User: The target is 2-amino-4-hydroxy-6-hydroxymethyldihydropteridine pyrophosphokinase from Cytophagales.

Target sequence: MTGIYLLLGTNLGNKTKNLEKVIELLVANRVAIRRESSIYETAAWGIEDQPSFLNQVIEIETSRTPEKLLELLQQIESNMGRVKKIKWGERLIDIDILYFGDTIVDQEKLKIPHPEIQNRRFTLEPMVEIIPELVHPVLSLSQSEMLRACEDKLEVKHYEPVI

Starting minibinder: MPLTEAEIAELRELLEKAADDFPEFRPDALELIVELERSGDADALEAAFDARMGPHAGDQHADAIGRQMDALLERVRSR

Here is the predicted structure of the unmutated complex.
Amino acid sequence: MTGIYLLLGTNLGNKTKNLEKVIELLVANRVAIRRESSIYETAAWGIEDQPSFLNQVIEIETSRTPEKLLELLQQIESNMGRVKKIKWGERLIDIDILYFGDTIVDQEKLKIPHPEIQNRRFTLEPMVEIIPELVHPVLSLSQSEMLRACEDKLEVKHYEPVI
Amino acid sequence: MPLTEAEIAELRELLEKAADDFPEFRPDALELIVELERSGDADALEAAFDARMGPHAGDQHADAIGRQMDALLERVRSR
Repeated sequence: MTGIYLLLGTNLGNKTKNLEKVIELLVANRVAIRRESSIYETAAWGIEDQPSFLNQVIEIETSRTPEKLLELLQQIESNMGRVKKIKWGERLIDIDILYFGDTIVDQEKLKIPHPEIQNRRFTLEPMVEIIPELVHPVLSLSQSEMLRACEDKLEVKHYEPVI
Repeated sequence: MPLTEAEIAELRELLEKAADDFPEFRPDALELIVELERSGDADALEAAFDARMGPHAGDQHADAIGRQMDALLERVRSR
């Protein structure tokens, strides 16, 4: 069975530390981290200035069900983003479930695979980095095939944190 | 609040950019342009925007569009 893949995203605060903190909290909750992509930066979009996003994909292992994993991820998000009050993307961290093996979930509050994977370069670039051959269980396309067909015009770049 | 022709042009430019850059939101962006040009009104546009895009709040692309819309509408309201 293929693994479980999460997309991490952040555009506020100390972005690299936010990504690291998510990983620390997952490990503290007995979630094993199997792989980590590089961090990718998406430039701000639009007419008005806005902060860039950082994204990272991780492969995890857990005994939790998809619903219990979602519950944990929402607790982590809430814990890290408790000071946000603005409608559009005012969380320090967003954590999405991309894949849960070949499981398909179609509930109002939980869709697996994530419905927008094929439409997002900030998702497909890190996925292609770590597992280009993984086949989407609904679309029957590999991550590489989806990236090649992707119409998302927002370019992403490898982000190199200064250590 | 009635929009000036310059404000309509700027809001149309944003929505056209969203339609071009985000295929998943193109139908919504195009319908919002129709509303913008039909009403010429900031409050009507904002209500239509919230109805169409609000369910997508939290999505990285939708949030980018929403932050841009909010910034432009704030400038309209501060004139």

All structures and outcomes here come from comparing computed models, not from measurements.

Round 1 makes the binder swaps D20E and D63N. What happens?

Expert: Binder D20 has a backbone hydrogen bond with target K153, while D63 rests on target W88 and bonds to the G89 backbone. The pair is predicted to be neutral, so the starting sequence remains the working design. Both bonds go, but binder R67 trades its bond to target Q50 for one to G89, perhaps compensating.

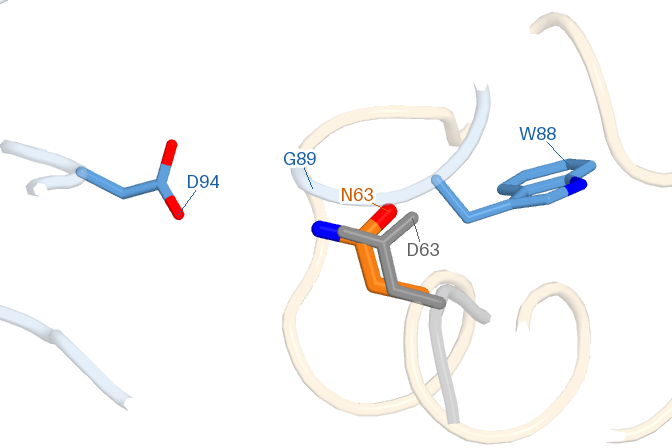
D63N beside target W88, G89 and D94, with the old side chain gray, the new one orange and target residues blue. Each close-up shows one of several predicted models, with close polar atoms joined by dashes; the text goes by what most predictions agree on, which may be fewer bonds.

User: What about F49W and I65M in round 2?

Expert: F49 lies against target W88, and I65 against target W45. Predicted affinity holds steady, and neither swap is kept. Each replacement meets the same tryptophan, suggesting that both sites accept another large hydrophobic side chain.

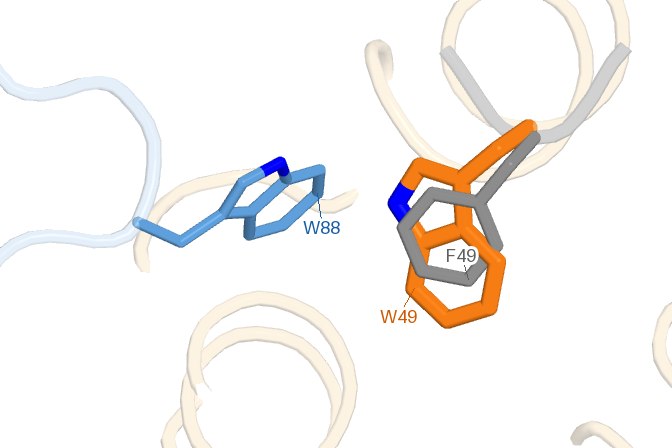
F49W beside target W88.

User: Round 3 pairs A18R with F22W.

Expert: Both original residues touch target W45, and F22 also reaches target L154. Predicted affinity falls sharply, and the pair is dropped. No reliable pose emerges, though a long, charged arginine plausibly fits badly where alanine met the ring.

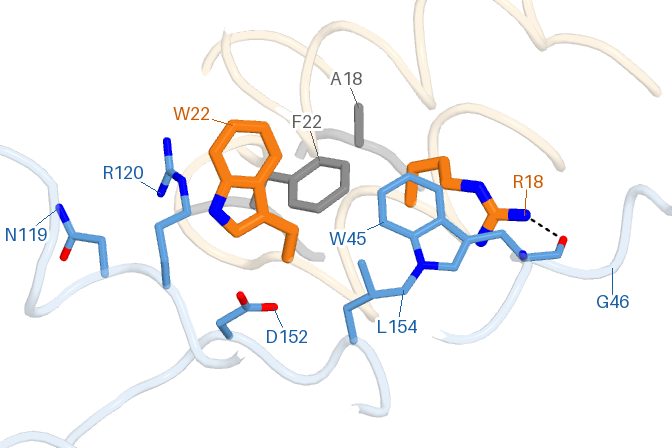
A18R and F22W near target W45 and L154.

User: And F22W with H61Q in round 4?

Expert: F22 touches target W45 and L154; H61 hydrogen-bonds to target R120 and D152 and leans on F122. These swaps are predicted to be tolerated, without a gain, and are not kept. W22 retains target W45, and Q61 retains target R120 and F122. That makes A18R the likelier problem in round 3.

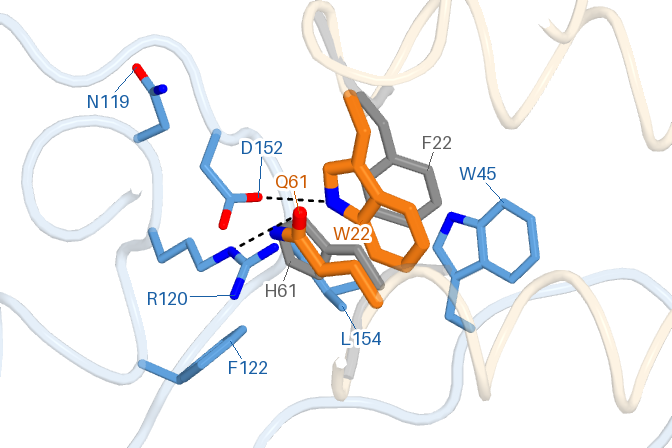
H61Q and F22W among target W45, R120, F122 and D152.

User: How do L72R and R75Y fare in round 5?

Expert: L72 touches target E48, with which R75 forms a salt bridge. Predicted affinity is about the same, so the working design stands. Y75 makes no lasting contact, but R72 takes over the bridge, which probably evens things out.

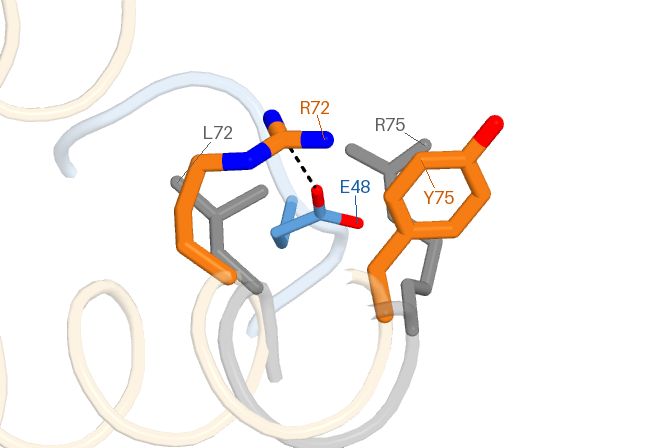
L72R and R75Y beside target E48.

User: Round 6 tries A18V and L72F.

Expert: A18 contacts target W45, and L72 target E48. The change is predicted to be neutral and is left behind. Valine, still small and nonpolar, stays on W45. F72 loses steady contact, hinting that position 72 contributes little.

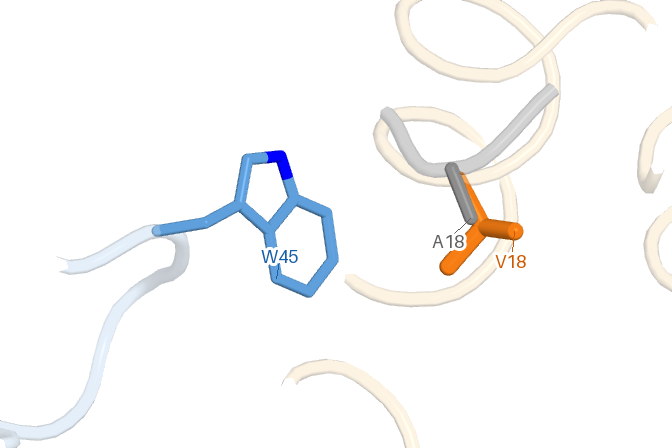
A18V beside target W45.

User: What do D59H and H61F do in round 7?

Expert: D59 forms a salt bridge with target R120, and H61 bonds to target R120 and D152. The swaps are expected to reduce affinity and are discarded. The pose is uncertain, but removing both a negative charge and a hydrogen-bonding ring may leave R120 short of partners.

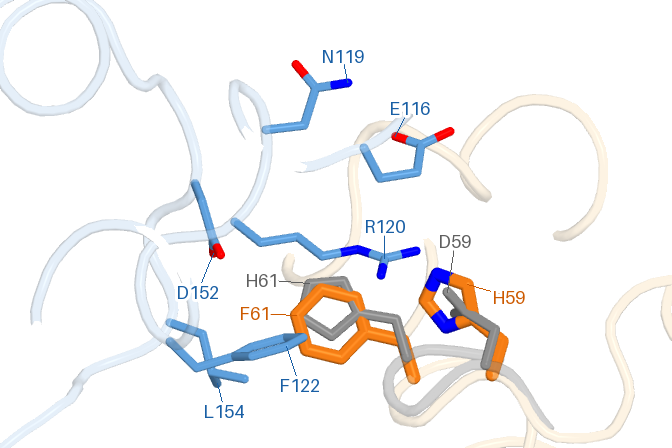
D59H and H61F near target R120, F122 and D152.

User: Round 8 brings F22I and D63M.

Expert: F22 sits against target W45 and L154, and D63 against target W88 and the G89 backbone. Predicted affinity rises, making this the working design. I22 keeps both partners, while M63 lies along target F53, G89, E90 and R91. Binder D21 also gains a backbone bond with target K153. A flexible, nonpolar methionine may suit F53 better than aspartate, though neither swap is tested alone.

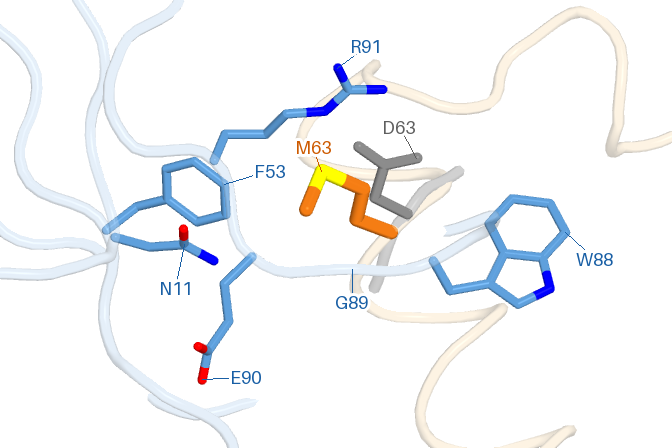
D63M among target F53, W88, G89, E90 and R91.

User: What about E46Q and D50R in round 9?

Expert: Binder E46 grazes target K87, and D50 forms a salt bridge with it. The pair is predicted to be deleterious and is rejected. The binder adopts a different pose, with R50 on target W45 and Q46 lacking a steady partner. Losing negative charge near the lysine may drive that shift.

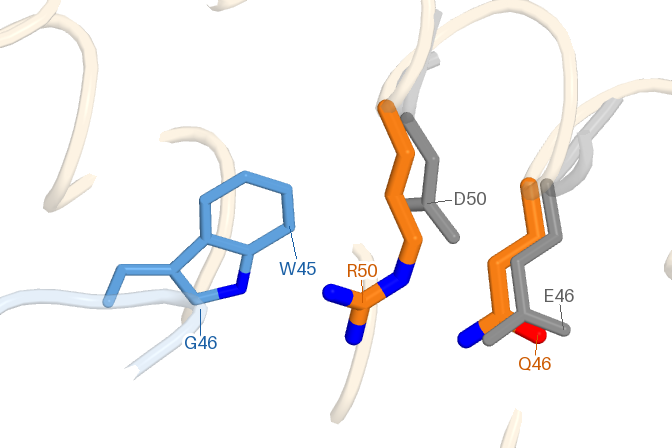
D50R and E46Q with target W45 and G46, the old binder overlaid on the new pose.

User: Round 10 combines G58N and H61R.

Expert: G58 brushes target R91 and D94; H61 contacts target R120, F122 and D152. Predicted affinity falls steeply, so neither is adopted. Without a dependable pose the cause is conjecture: arginine may repel R120, or the binder loop may need glycine's flexibility.

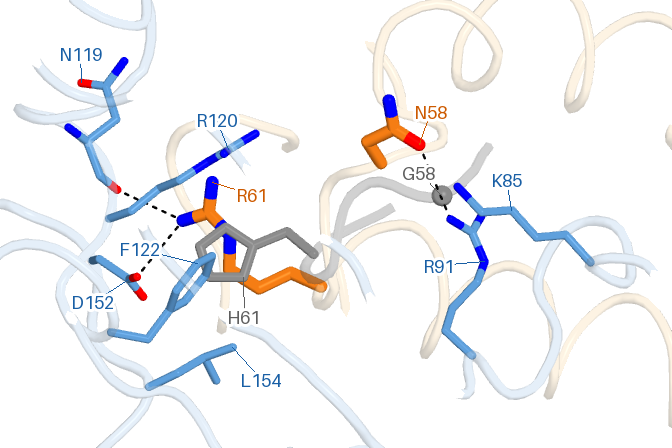
G58N and H61R near target R91, R120, F122 and D152.

User: And D21Y with F49I in round 11?

Expert: D21 hydrogen-bonds to target W45 and the K153 backbone, while F49 meets target W88. The swaps are predicted to be severely damaging and are dropped. The binder cannot be placed with confidence, possibly because both tryptophan contacts are disturbed at once.

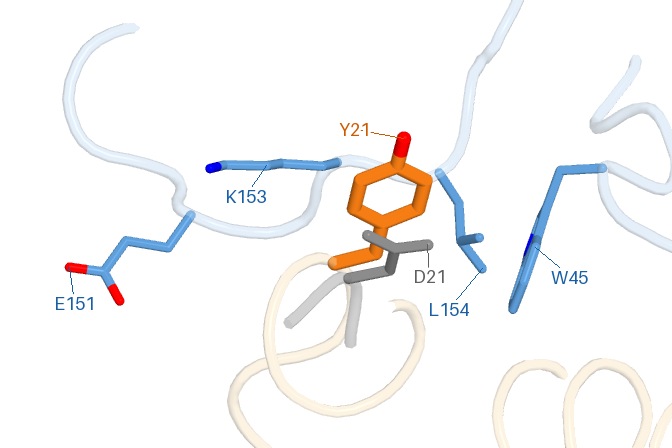
D21Y near target W45, K153 and L154.

User: Round 12 introduces M63H and R67H.

Expert: M63 spans target F53 and G89 through R91, and R67 rests on target W88. Predicted affinity falls, leaving the working design unchanged. H63 keeps target F53 and bonds to the W88 and G89 backbone but loses E90 and R91; H67 moves to target Q50. The new bonds apparently do not repay the lost packing.

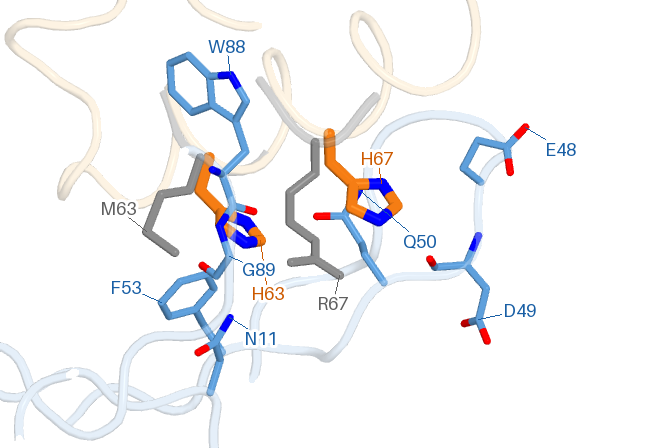
M63H and R67H among target Q50, F53, W88 and G89.

User: What follows from K17E and D21Y in round 13?

Expert: K17 and D21 both touch target W45, D21 through a hydrogen bond too. This pair is expected to reduce affinity and is set aside. Both replacements still touch W45, but that bond disappears, a plausible cost. Since Y21 permits a pose here, F49I may have contributed to the larger loss in round 11.

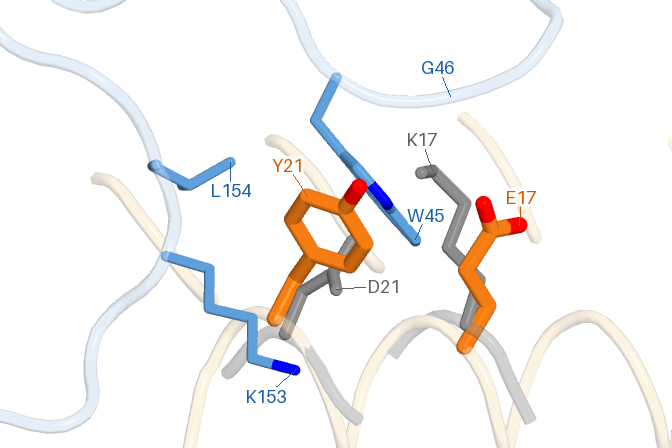
D21Y and K17E beside target W45, G46, K153 and L154.

User: Round 14 tests K17G and P23K.

Expert: K17 lies on target W45, and P23 on target E151 and D152. The combination is predicted to be strongly deleterious and is not kept. K23 forms a salt bridge with E151, but G17 hardly reaches W45, and contacts with target R120, R91 and W88 are lost elsewhere. Glycine may both uncover W45 and loosen the binder's first helix.

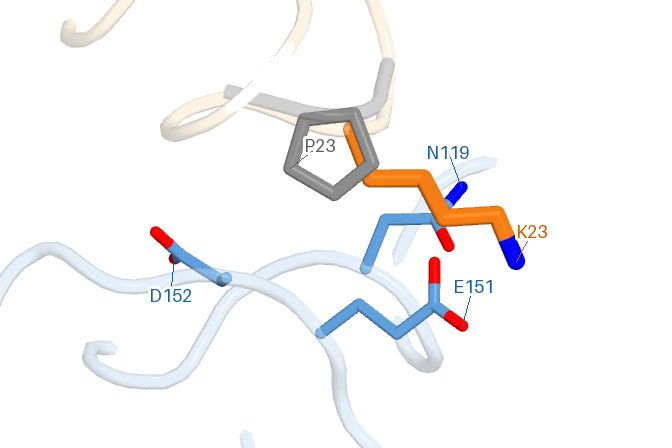
P23K near target N119, E151 and D152.

User: How about M63S and D70V in round 15?

Expert: M63 covers target F53 and G89 through R91, whereas D70 only skims target K87 and W88. Predicted affinity falls, and the working design stays. V70 settles on W88, but serine seems too short to replace methionine's contacts. Binder D21 also loses its backbone bond to target K153.

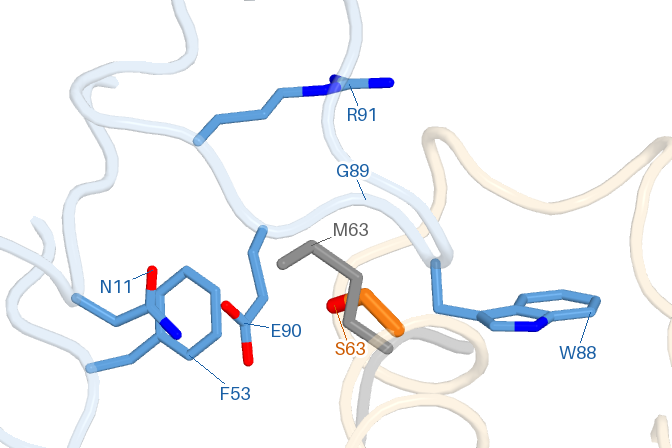
M63S among target F53, W88, G89, E90 and R91.

User: Round 16 makes P23V and R67K.

Expert: P23 touches target E151 and D152, and R67 target W88. Together the swaps are predicted to be advantageous, and both enter the working design. V23 now meets target N119 and E151, and K67 target Q50. Replacing proline might relax the binder loop, but the contacts do not clearly explain the gain.

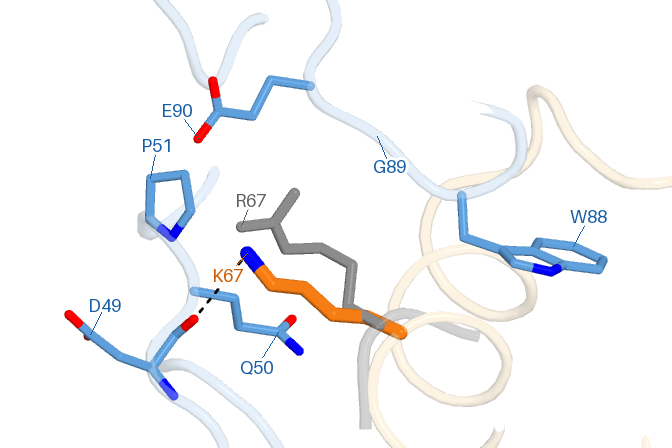
R67K near target Q50, W88 and E90.

User: And A64I with G66A in round 17?

Expert: A64 touches target W45, and G66 scarcely reaches target W88. The pair is expected to enhance affinity and is carried forward. I64 spans target W45, F53 and L154, with a backbone hydrogen bond to Q50. A66 rests on target W88, which gains a backbone bond with binder G58. The larger side chains probably fill spare space, and alanine may steady the helix, though their shares cannot be separated.

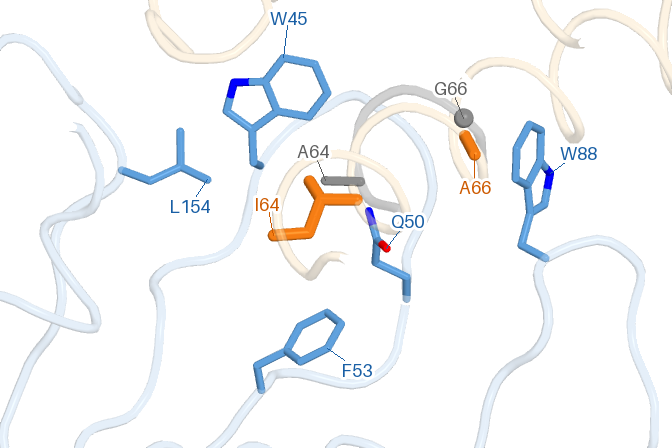
A64I and G66A among target W45, Q50, F53, W88 and L154.

User: What do F49M and Q68R do in round 18?

Expert: F49 contacts target W88, and Q68 hydrogen-bonds to the backbone of target W45, I47 and E48. Predicted affinity falls a long way, so both are rejected. R68 gains a salt bridge with E48 but keeps only the backbone bond to W45. M49 leaves W88, and binder A57, G58 and D70 also lose contacts with it. Either disruption could be responsible.

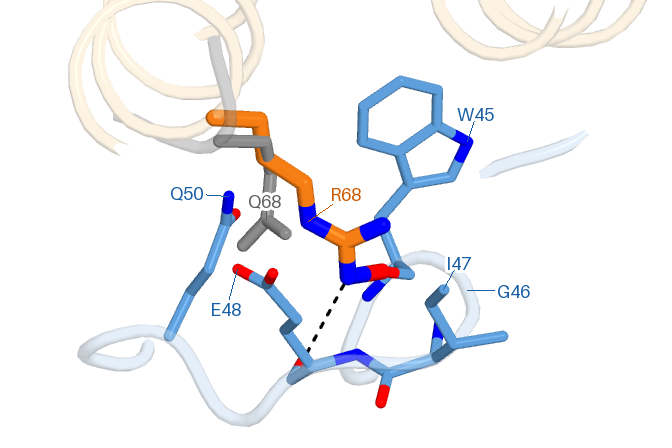
Q68R beside target W45, G46, I47, E48 and Q50.

User: Which design is best overall, and what does this target want?

Expert: The best is the round 17 design, carrying F22I, P23V, D63M, A64I, G66A and R67K. Its predicted affinity is far above that of the start, and its interface is modelled with confidence.

Final sequence: MPLTEAEIAELRELLEKAADDIVEFRPDALELIVELERSGDADALEAAFDARMGPHAGDQHAMIIAKQMDALLERVRSR

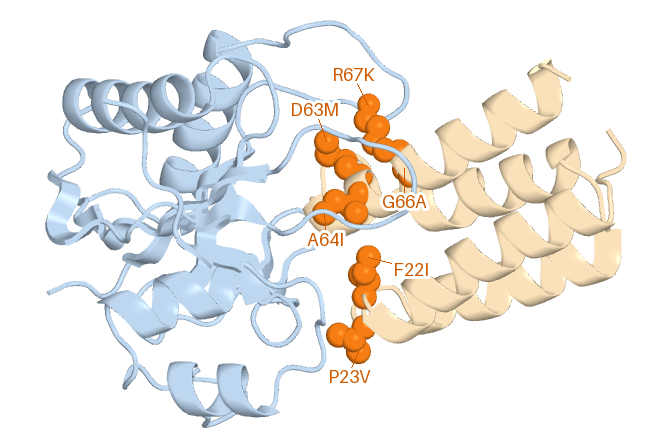
The final complex, with the target pale blue, the binder pale orange and changed side chains as orange spheres.

The predictions favor nonpolar packing around target W45, F53 and W88. On the binder, that means a small residue at 18, hydrophobic ones at 22 and 65, methionine at 63, isoleucine at 64, alanine at 66 and an aromatic ring at 49. Valine at 23 and lysine at 67 are favored together.

They also favor keeping the binder's polar anchors: D21 for target W45, Q68 for the backbone of that same target loop, histidine or glutamine at 61 for target R120, acidic residues facing target K87 and R120, and an arginine near target E48.

They disfavor glycine at binder position 17, tyrosine at 21, serine or histidine at 63, aliphatic replacements at 49, and arginine at 18, 50, 61 or 68. A new salt bridge does not guarantee a predicted gain when packing or backbone bonds are lost with it. Because the swaps come in pairs, each single-position preference remains an inference.